# Designing a minibinder against a Desulfitobacterium NodB homology domain

The target is a NodB homology domain-containing protein from Desulfitobacterium, and the sequence used here may represent only one domain of it.

Target sequence: MDQEDRQGAGGQGESPPEGSQGEDVTAEKPAHEEDNPIQEGNEGSDTNEEGNSNPVFTEIPPSQNTQESPVTASPEPAPPGTPVRTFYELSGTPPMAPGLAMKHRVFKEEPPKIVYLTIDDGPSENTVHILDILKQEEVNATFFVIGTQVERYPELLKKAYEQGNAIGNHTYSHNYSEIYQSPEAFVANLKKNEELIYKLIGVRPKVIRTPGGTHGNFHISYYNAVDAQDYLVYDWNVSTGDASAPLVPAETLIKNVKEQAPGRDRIILLMHDAPGKWTTVDALPKIIRFLKEQGYEFGVLSPEVAPILFPGGFYS

Starting binder, 65 residues: MYRITTDEDLDAYFDELAEAFRAFRELEGLDDEDEVEAMLARLFRIQTGYRSEKLFRRFLRRFRR

In silico complex, binder last:
């Protein structure tokens, strides 16, 4: 097995179908798995999604029918030419990541200690329990959802969104051999998921988490392709480690967060709600309480939050 | 992504980060040392989340090697 790009032997395209897997220890390795590049992605065919520039807001977006809305165009966005404060305009420094069109993005000021909970691979049956925990703890998270899971649990997508959580795009298929076949295939897969999400909740997420993170498979040509669609890619700097094995004990997940968080005032935290990840559900209340005790405020990702990108992605 | 449990792990992470930031500096054509250091301080805080001046100086020593 192997992390193809770490190993360079991408060869085998016939790993078992994914679903059973998803457990990736990306926070602990510079390269990404594995996956096998098994072929076959001929279904993500909706390529005519004209790259809209609609930013993804974390507030409640308009449903198709606001309570008094006549069918009008959405409220006007900022007019073209509105001054856009970028990260480096605020700091006086150059753009943060080569190959991304970040020069024209404005990133919001953040509280002194901030955590962004990010939850990949759902929705699943575990998402129900995660949403209950988030509601009880009075915090929100960002869910990077897989299109095939959205099709299976569309009401959980709606519930997550209506509760105030952000929705991000984790590709339609999460199939490495399909999505990493070319930058065009990657974007087509994202667009398919975007249209599905839009149909269900009325928003087109521009925040993206790539399967496996940006290390390894996500080279500069992929950055350029997603930038052209006005997508913004997010990695992480803290992980529960819940993908390191099929089922990591809850106390290990808690310990991993307690070991990684100290000294970091800004955290994007990775965990998963993939099928079968019930120990993540068990750990989550204690993780949230620990972070509250450490003084973090909780936010959700949006295009106005500066991304974290793994350093290997800058060159590839 | 990076499992950091030892000083060697941290320095290895900082070395990789430094290489990425050097490539970025070159692409942007920055040559003023004060502007470079300000850029590095912002990028370091955003990308790592660390606020410690001591850790930033440790990174900066790796960057300037």
């Amino acid at each position: 097995m192997d992390q193809e790009d770490r190993q360079g032997a991408g060869g085998q395209g016939e790993s078992p179908p994914e679903g059973s897997q998803g457990e990736d220890v990306t926070a602990e390795k510079p390269a990404h798995e594995e996956d096998n590049p098994i072929q076959e992605g001929n279904e993500g065919s909706d390529t005519n999604e004209e790259g809209n520039s609609n930013p993804v807001f974390t507030e409640i977006p308009p449903s198709q029918n606001t309570q008094e809305s006549p069918v009008t165009a959405s409220p006007e966005p900022a007019p073209p030419g509105t001054p856009v404060r970028t990260f480096y305009e605020l700091s006086g420094t150059p753009p943060m990541a080569p190959g991304l069109a970040m020069k024209h993005r404005v990133f919001k000021e953040e509280p002194p200690k901030i955590v962004y909970l990010t939850i990949d691979d759902g929705p699943s049956e575990n998402t129900v329990h995660i949403l209950d925990i988030l509601k009880q703890e009075e915090v929100n998270a960002t869910f990077f959802v897989i299109g095939t899971q959205v099709e299976r649990y569309p009401e959980l997508l709606k519930k997550a969104y209506e509760q105030g959580n952000a929705i991000g795009n984790h590709t339609y298929s999460h199939n490495y051999s399909e999505i990493y076949q070319s930058p065009e295939a990657f974007v087509a897969n994202l667009k398919k998921n975007e249209e599905l999400i839009y149909k269900l909740i009325g928003v087109r997420p521009k925040v993206i988490r790539t399967p496996g993170g940006t290390h390894g498979n996500f080279h500069i040509s992929y950055y350029n392709a997603v930038d052209a669609q006005d997508y913004l890619v997010y990695d992480w700097n803290v992980s529960t480690g819940d993908a390191s094995a099929p089922l990591v004990p809850a106390e290990t997940l808690i310990k991993n967060v307690k070991e990684q968080a100290p000294g970091r005032d800004r955290i994007i935290l990775l965990m998963h709600d993939a099928p079968g990840k019930w120990t993540t559900v068990d750990a989550l209340p204690k993780i949230i309480r620990f972070l509250k005790e450490q003084g973090y405020e909780f936010g959700v990702l949006s295009p106005e939050v500066a991304p974290i990108l793994f350093p290997g992605g800058f060159y590839s | 992504m990076y499992r950091i449990t030892t000083d060697e792990d941290l320095d290895a992470y900082f070395d990789e980060l430094a290489e990425a930031f050097r490539a970025f500096r070159e692409l942007e054509g920055l040559d003023d040392e004060d502007e470079v250091e300000a850029m590095l301080a912002r990028l370091f805080r955003i990308q790592t989340g660390y606020r410690s001046e001591k850790l930033f100086r440790r990174f900066l020593r790796r960057f300037r090697r």

The site has two main parts. A largely nonpolar stretch of the target, from Ala306 to Tyr315, meets the binder's N-terminus, its first helix and the end of its second helix. A polar patch, made of target Asn237, Arg264, Asp265 and Arg266, holds binder residues 46 to 51, largely through backbone hydrogen bonds. Target Met96 offers a further nonpolar contact.

All structures and binding outcomes here come from a prediction model, and none is measured experimentally. Each variant is built from and compared with the parent sequence, meaning the best design so far. Substitutions always refer to the binder.

Variant 1. With Tyr2Leu, Ala20Lys, Ala38Ile and Arg51Phe, the design is much less likely to bind, by the model. It has no reliable pose, so only the old contacts can guide us. Tyr2 and Ala20 rest against target Pro311, and Arg51 forms a salt bridge with target Asp265. Putting a charge on a nonpolar surface and removing an ion pair could both be costly.

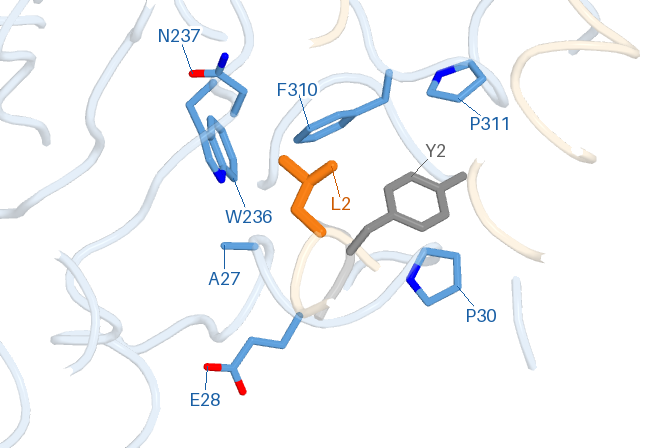
Tyr2Leu overlaid on the parent's pose near target Phe310 and Pro311, with the old side chain gray, the new one orange and target residues blue. In every panel, a dashed line is a polar contact in that particular model; the text counts only contacts that most of the models share.

Variant 2. The pair Phe24Tyr and Gln47Tyr is strongly disfavored by the calculation, and the model cannot place the binder with confidence. In the parent, Phe24 lies against target Met96, Ala97 and Pro98, while Gln47 hydrogen-bonds to the backbone of target Pro307 and Leu309. A bulky tyrosine is unlikely to reproduce the geometry of that amide.

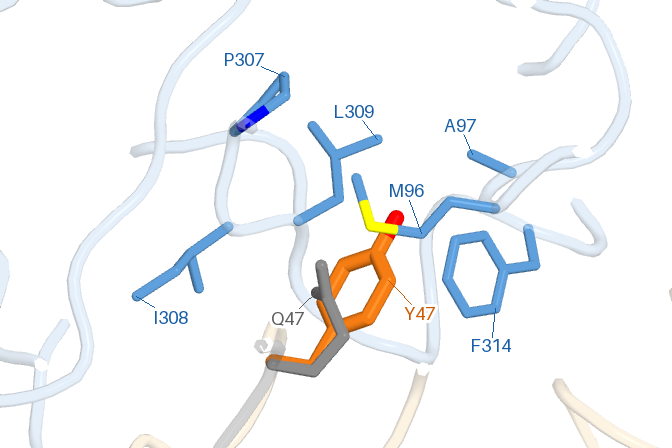
Gln47Tyr superimposed on the parent's pose, beside target Pro307, Ile308 and Leu309.

Variant 3. Met1Lys, Ala20Leu, Arg42Tyr and Gly49Ser together come out far behind in the prediction, again without a dependable pose. In the parent, Met1 touches target Phe310, and Gly49 pairs its backbone with that of target Asp265. Glycine can adopt backbone angles that are difficult for other residues, so serine might strain this loop, though any of the four changes could contribute.

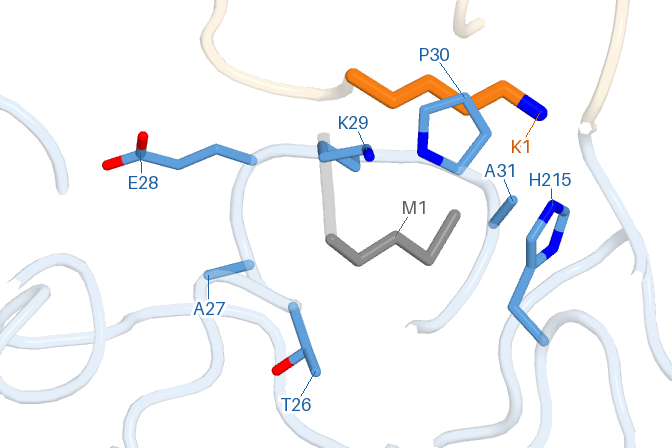
Met1Lys overlaid on the parent's pose, with target His215 and Thr26 to Ala31.

Variant 4. The combination of Arg3Thr, Glu16Asp, Phe24Tyr and Arg42Glu ranks better and becomes the parent sequence. The pose shifts, and Asp16 keeps the contact with target Pro311. Tyr24 only grazes target Met96, Ala97 and Tyr315, while Thr3 and Glu42 have no stable partners, so the contacts do not explain the gain. Since Tyr24 is tolerated here, suspicion in variant 2 falls on Gln47Tyr.

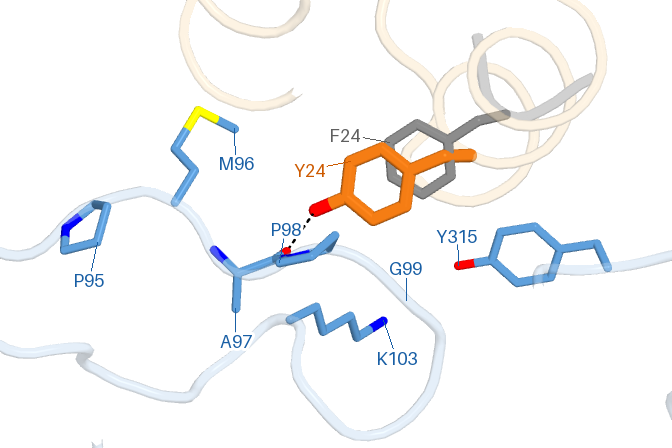
Phe24Tyr beside target Met96, Ala97, Pro98 and Tyr315.

Variant 5. Combining Met1Ile with Tyr13Asn is computed to be highly unfavorable. Ile1 reaches target Phe310 and Pro311, but the small, polar Asn13 gives up the contact that tyrosine makes with Pro311. As the binder moves, its Tyr2 gains contacts and its Arg51 loses a backbone hydrogen bond to target Gly263. Losing the aromatic ring against proline is a plausible cost.

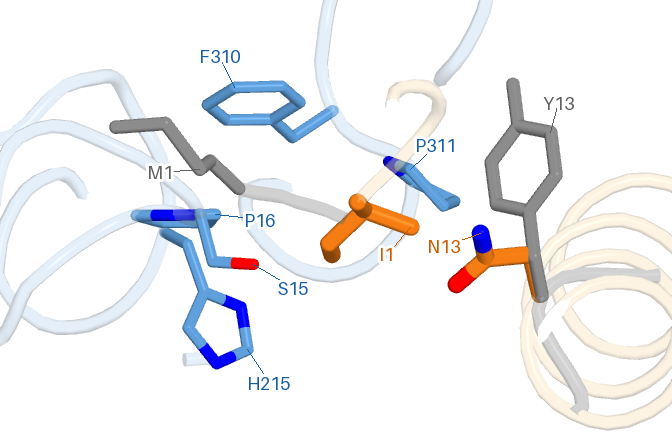
Met1Ile and Tyr13Asn near target His215, Phe310 and Pro311, with the old binder laid onto the new pose.

Variant 6. With Thr3Phe and Ala38Arg, the design is more likely to bind, by the model, and both are carried into the parent sequence. Thr3 has no consistent partner, whereas in the shifted pose Phe3 lies against target Ser239, Asn256 and Gln260. Position 38 stays out of contact. The ring may help by covering more surface, as even polar side chains can, but it is not tested alone.

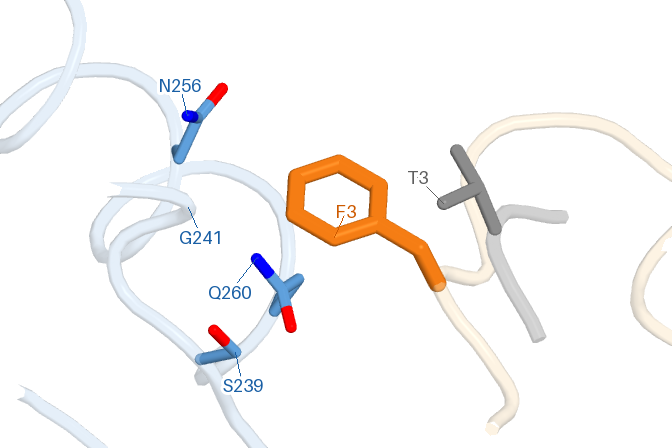
Thr3Phe among target Ser239, Gly241, Asn256 and Gln260.

Variant 7. The set Leu17Ile, Leu27Arg, Leu30Arg and Glu42Lys ranks worse. Ile17 preserves the contact with target Pro311, Arg27 only brushes the target's C-terminus, and Arg30 touches nothing consistently. In the current parent, Glu42 lies against target Phe87 and hydrogen-bonds to its backbone, and Lys42 does neither. That loss may matter, as may the added positive charge.

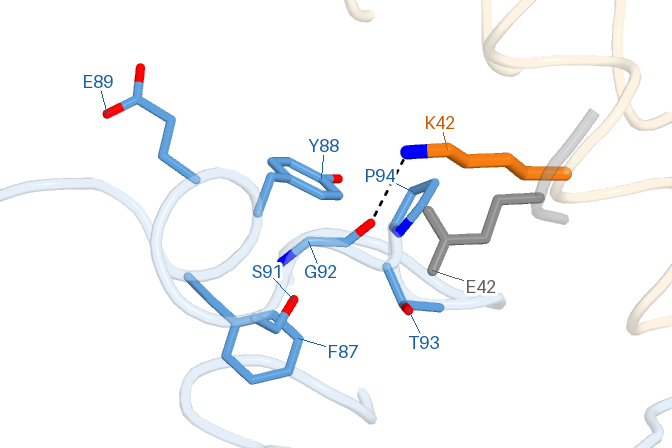
Glu42Lys beside the target loop from Phe87 to Pro94.

Variant 8. Glu28Asn and Arg38Gln leave the prediction about level, so the parent sequence stays. Neither position holds a lasting contact before or after, although the pose moves. The arginine introduced in variant 6 therefore seems dispensable.

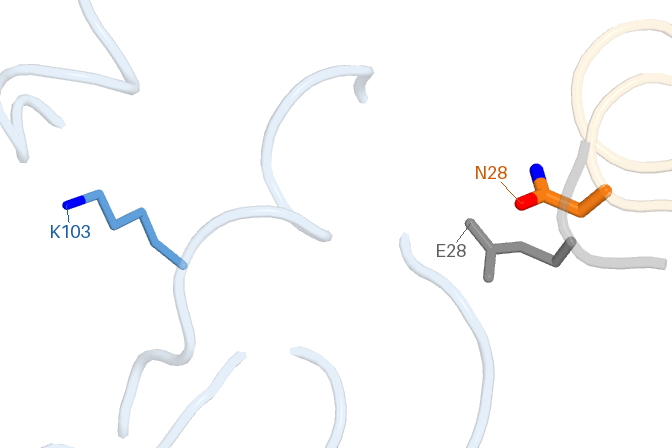
Glu28Asn shown with target Lys103.

Variant 9. Glu19Pro, Ala20Val, Ile46Leu and Arg51Phe are jointly disfavored by the calculation. Pro19 still touches target Tyr315, Val20 adds contacts with target Phe314 and Tyr315, and Leu46 keeps the backbone hydrogen bond to target Arg266. Phe51 remains against target Asp265 but cannot form the salt bridge. That loss, or a proline disturbing the first helix, may outweigh the added contacts.

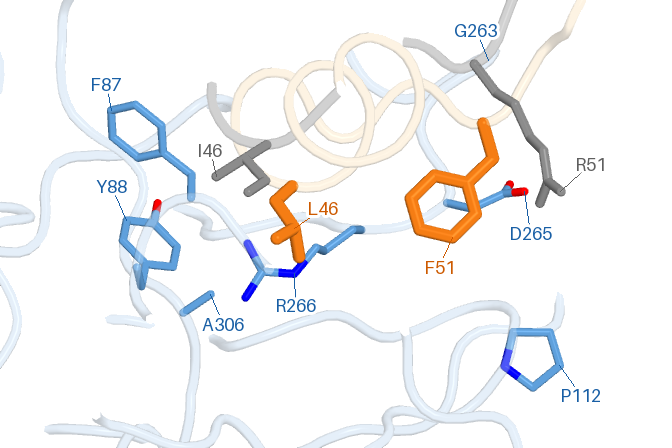
Ile46Leu and Arg51Phe near target Asp265, Arg266 and Ala306.

Variant 10. A design carrying Leu27Gln, Glu42Met, Gly49Glu and Tyr50Gln ranks far worse, and its placement is uncertain. Three of these positions make hydrogen bonds in the parent: Glu42 to target Phe87, Gly49 to target Asp265, and Tyr50 to target Arg264. Changing two neighbors in the binder's loop may disrupt its fit to the polar patch.

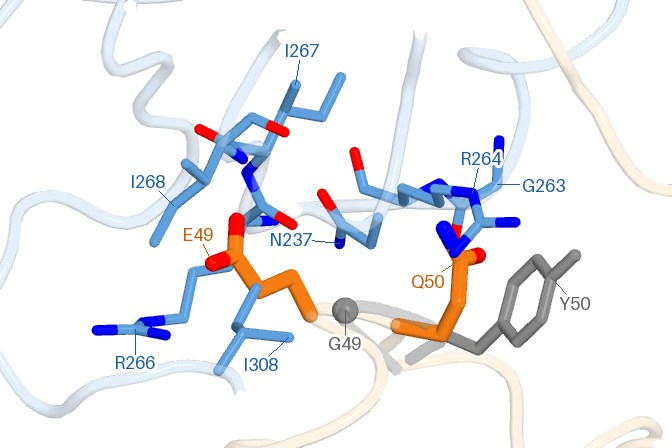
Gly49Glu and Tyr50Gln superimposed on the parent's pose, near target Gly263, Arg264 and Arg266.

Variant 11. Ala20Tyr, Arg38Glu, Ile46Met and Gln47Asp put the design far behind in the prediction. Tyr20 spreads beyond target Pro311 to Ala97, Pro98, Phe314 and Tyr315, and Met46 keeps the backbone bond to target Arg266. Asp47 forms a salt bridge with target Arg85 but loses the hydrogen bonds to the backbone of target Pro307 and Leu309. Unlike an amide, a carboxylate cannot donate hydrogen bonds, which may be part of the problem.

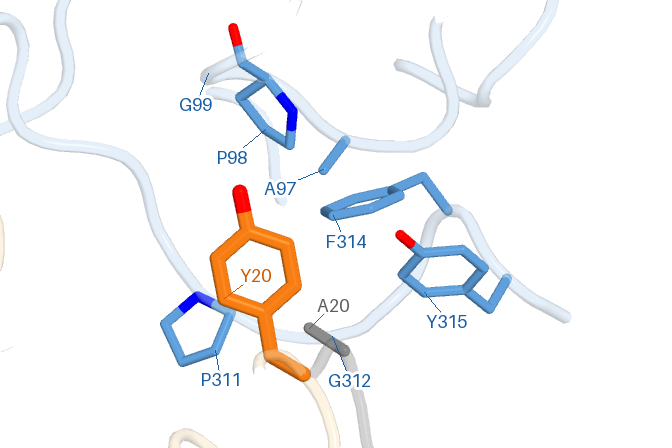
Ala20Tyr among target Ala97, Pro98, Pro311, Phe314 and Tyr315.

Variant 12. Met1Leu with Ala12Leu is computed to be roughly neutral and is not carried forward. Leu1 keeps the contact with target Phe310 while exchanging target Trp236 for His215, and position 12 stays off the interface. Either nonpolar side chain appears to serve at position 1.

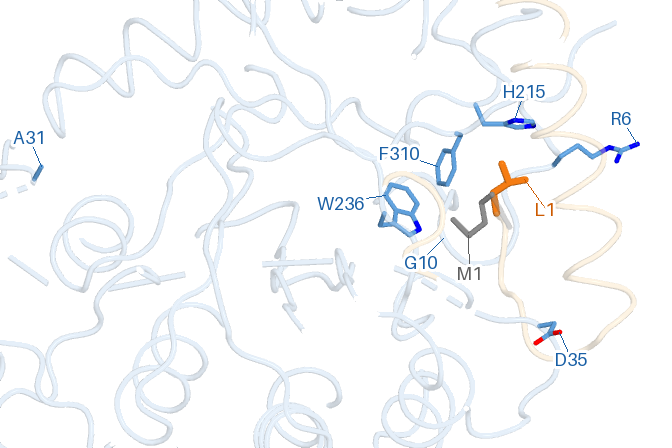
Met1Leu near target His215, Trp236 and Phe310.

Variant 13. With Ala12Lys, Asp16Glu, Ala20Thr and Gln47Phe, the binder is far less likely to bind, by the model. Lys12 finds no partner, Glu16 stays on target Pro311, and Thr20 gains a hydrogen bond to the backbone of target Gly312. Phe47 lies against target Ile308 and Leu309 but cannot make glutamine's hydrogen bonds. As in variant 11, new contacts do not appear to compensate, though position 20 again changes alongside 47.

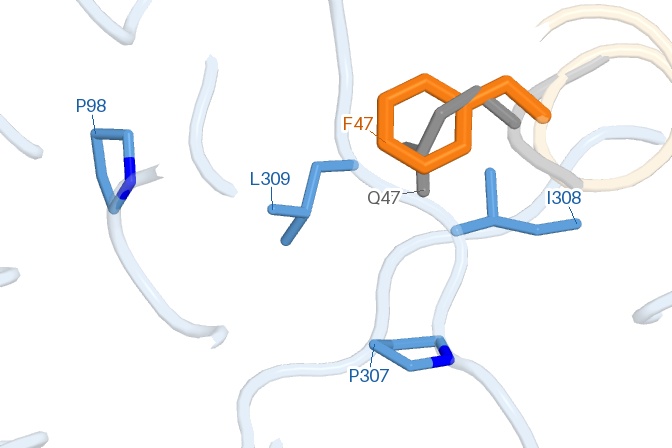
Gln47Phe beside target Pro307, Ile308 and Leu309.

Variant 14. Ala20Glu and Gly49Ala are computed to be very unfavorable, and no trustworthy pose emerges. Glutamate would bring a charge to the spot where alanine meets target Pro311. At position 49, even a methyl group might disturb the backbone pairing with target Asp265. The two effects cannot be separated here.

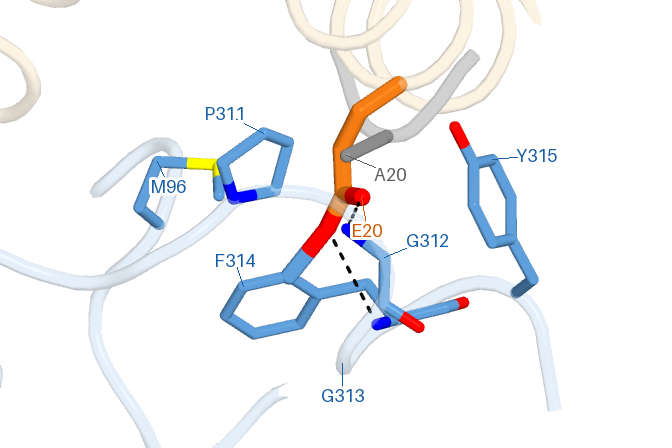
Ala20Glu overlaid on the parent's pose, near target Pro311, Phe314 and Tyr315.

Variant 15. Leu27Lys together with Tyr50Arg comes out behind in the prediction. Position 27 has no regular contact in either form. Tyr50 lies along target Gly263 and Arg264 and hydrogen-bonds to the latter, whereas Arg50 loses that bond and brings two positive charges together. Repulsion may explain the shift in pose, which also takes binder Phe3 off target Asn256 and Gln260, and binder Ala20 off target Pro311.

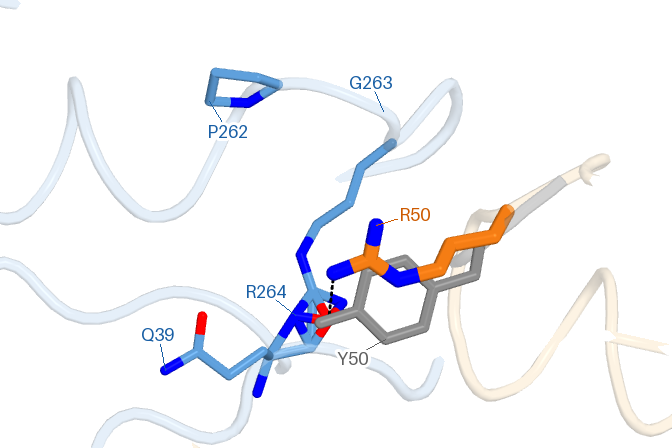
Tyr50Arg next to target Pro262, Gly263 and Arg264.

Variant 16. The group Asp7Glu, Ala23Ile, Leu27Ala and Thr48Ser is favored by the calculation and becomes the parent sequence. Positions 7 and 27 remain out of contact, while Ile23 offers target Tyr315 a larger nonpolar side chain. Ser48 keeps the backbone hydrogen bond to target Asn237 and loses the one to Arg264, and binder Gly49 gains a backbone bond to target Arg266. Either the fuller helix contact or the reseated loop could account for the gain.

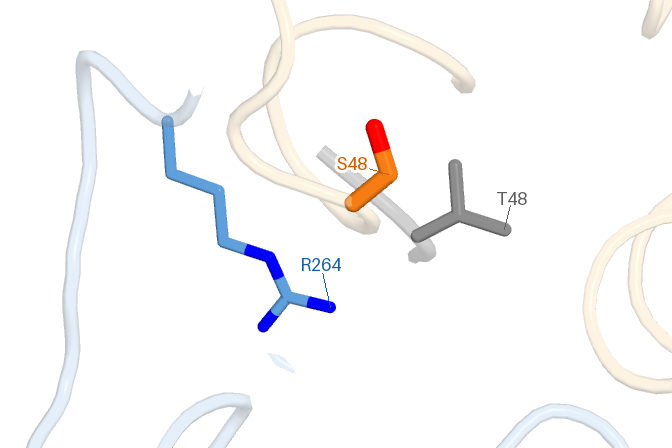
Thr48Ser beside target Arg264.

Variant 17. Tyr2Ala combined with Tyr24Phe ranks much worse. Ala2 loses the tyrosine's contacts with target Phe310 and Pro311, and Phe24 loses those that Tyr24 now makes with target Phe87 and Pro95. The binder adopts a different pose. Phenylalanine at 24 does touch the target in the starting design, so the missing ring at position 2 is a reasonable but unproven suspect.

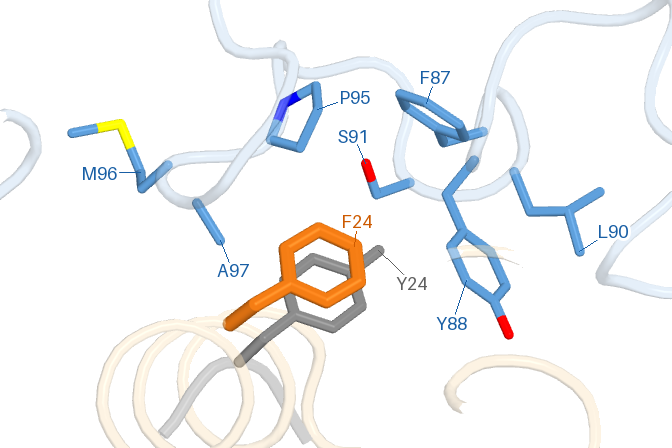
Tyr24Phe near target Phe87, Pro95 and Met96.

The best design overall is variant 16, which accumulates the substitutions of variants 4, 6 and 16. It ranks far better than the starting binder, and its predicted interface is confident.

Final binder: MYFITTEEDLDAYFDDLAEAFRIYREAEGLDDEDEVERMLAELFRIQSGYRSEKLFRRFLRRFRR

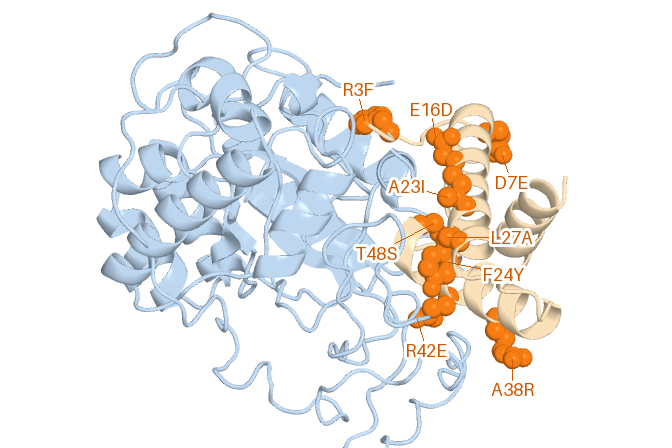
The final complex, with the target pale blue, the binder pale orange and side chains that differ from the start as orange spheres.

What does this target want from a binder? Because every variant combines substitutions, preferences at single positions remain inferences. Around target Phe310, Pro311, Phe314 and Tyr315, the predictions favor mostly nonpolar and aromatic cover: methionine or leucine at binder position 1, tyrosines at 2 and 13, leucine at 17, a small alanine at 20 and isoleucine at 23. At the edges, the favored design sets Phe3 against target Ser239, Asn256 and Gln260, and Tyr24 against target Phe87 and Pro95.

At the end of the second helix, the predictions favor precise hydrogen bonding. Binder Gln47 supplies an amide for target Tyr88 and the backbone of Pro307 and Leu309. Binder Ile46, Ser48 and Gly49 present their backbones to target Asn237, Asp265 and Arg266, and Tyr50 offers target Arg264 a neutral aromatic partner. Arginine at 51 suits the acidic target Asp265, although the final model shows contact there without the salt bridge.

The calculations argue against enlarging Ala20, replacing Gln47 or Gly49, removing the rings at 2 and 13, or placing a positive charge at 50. Additional contacts alone do not make a design rank better, particularly when existing hydrogen bonds are lost along the way.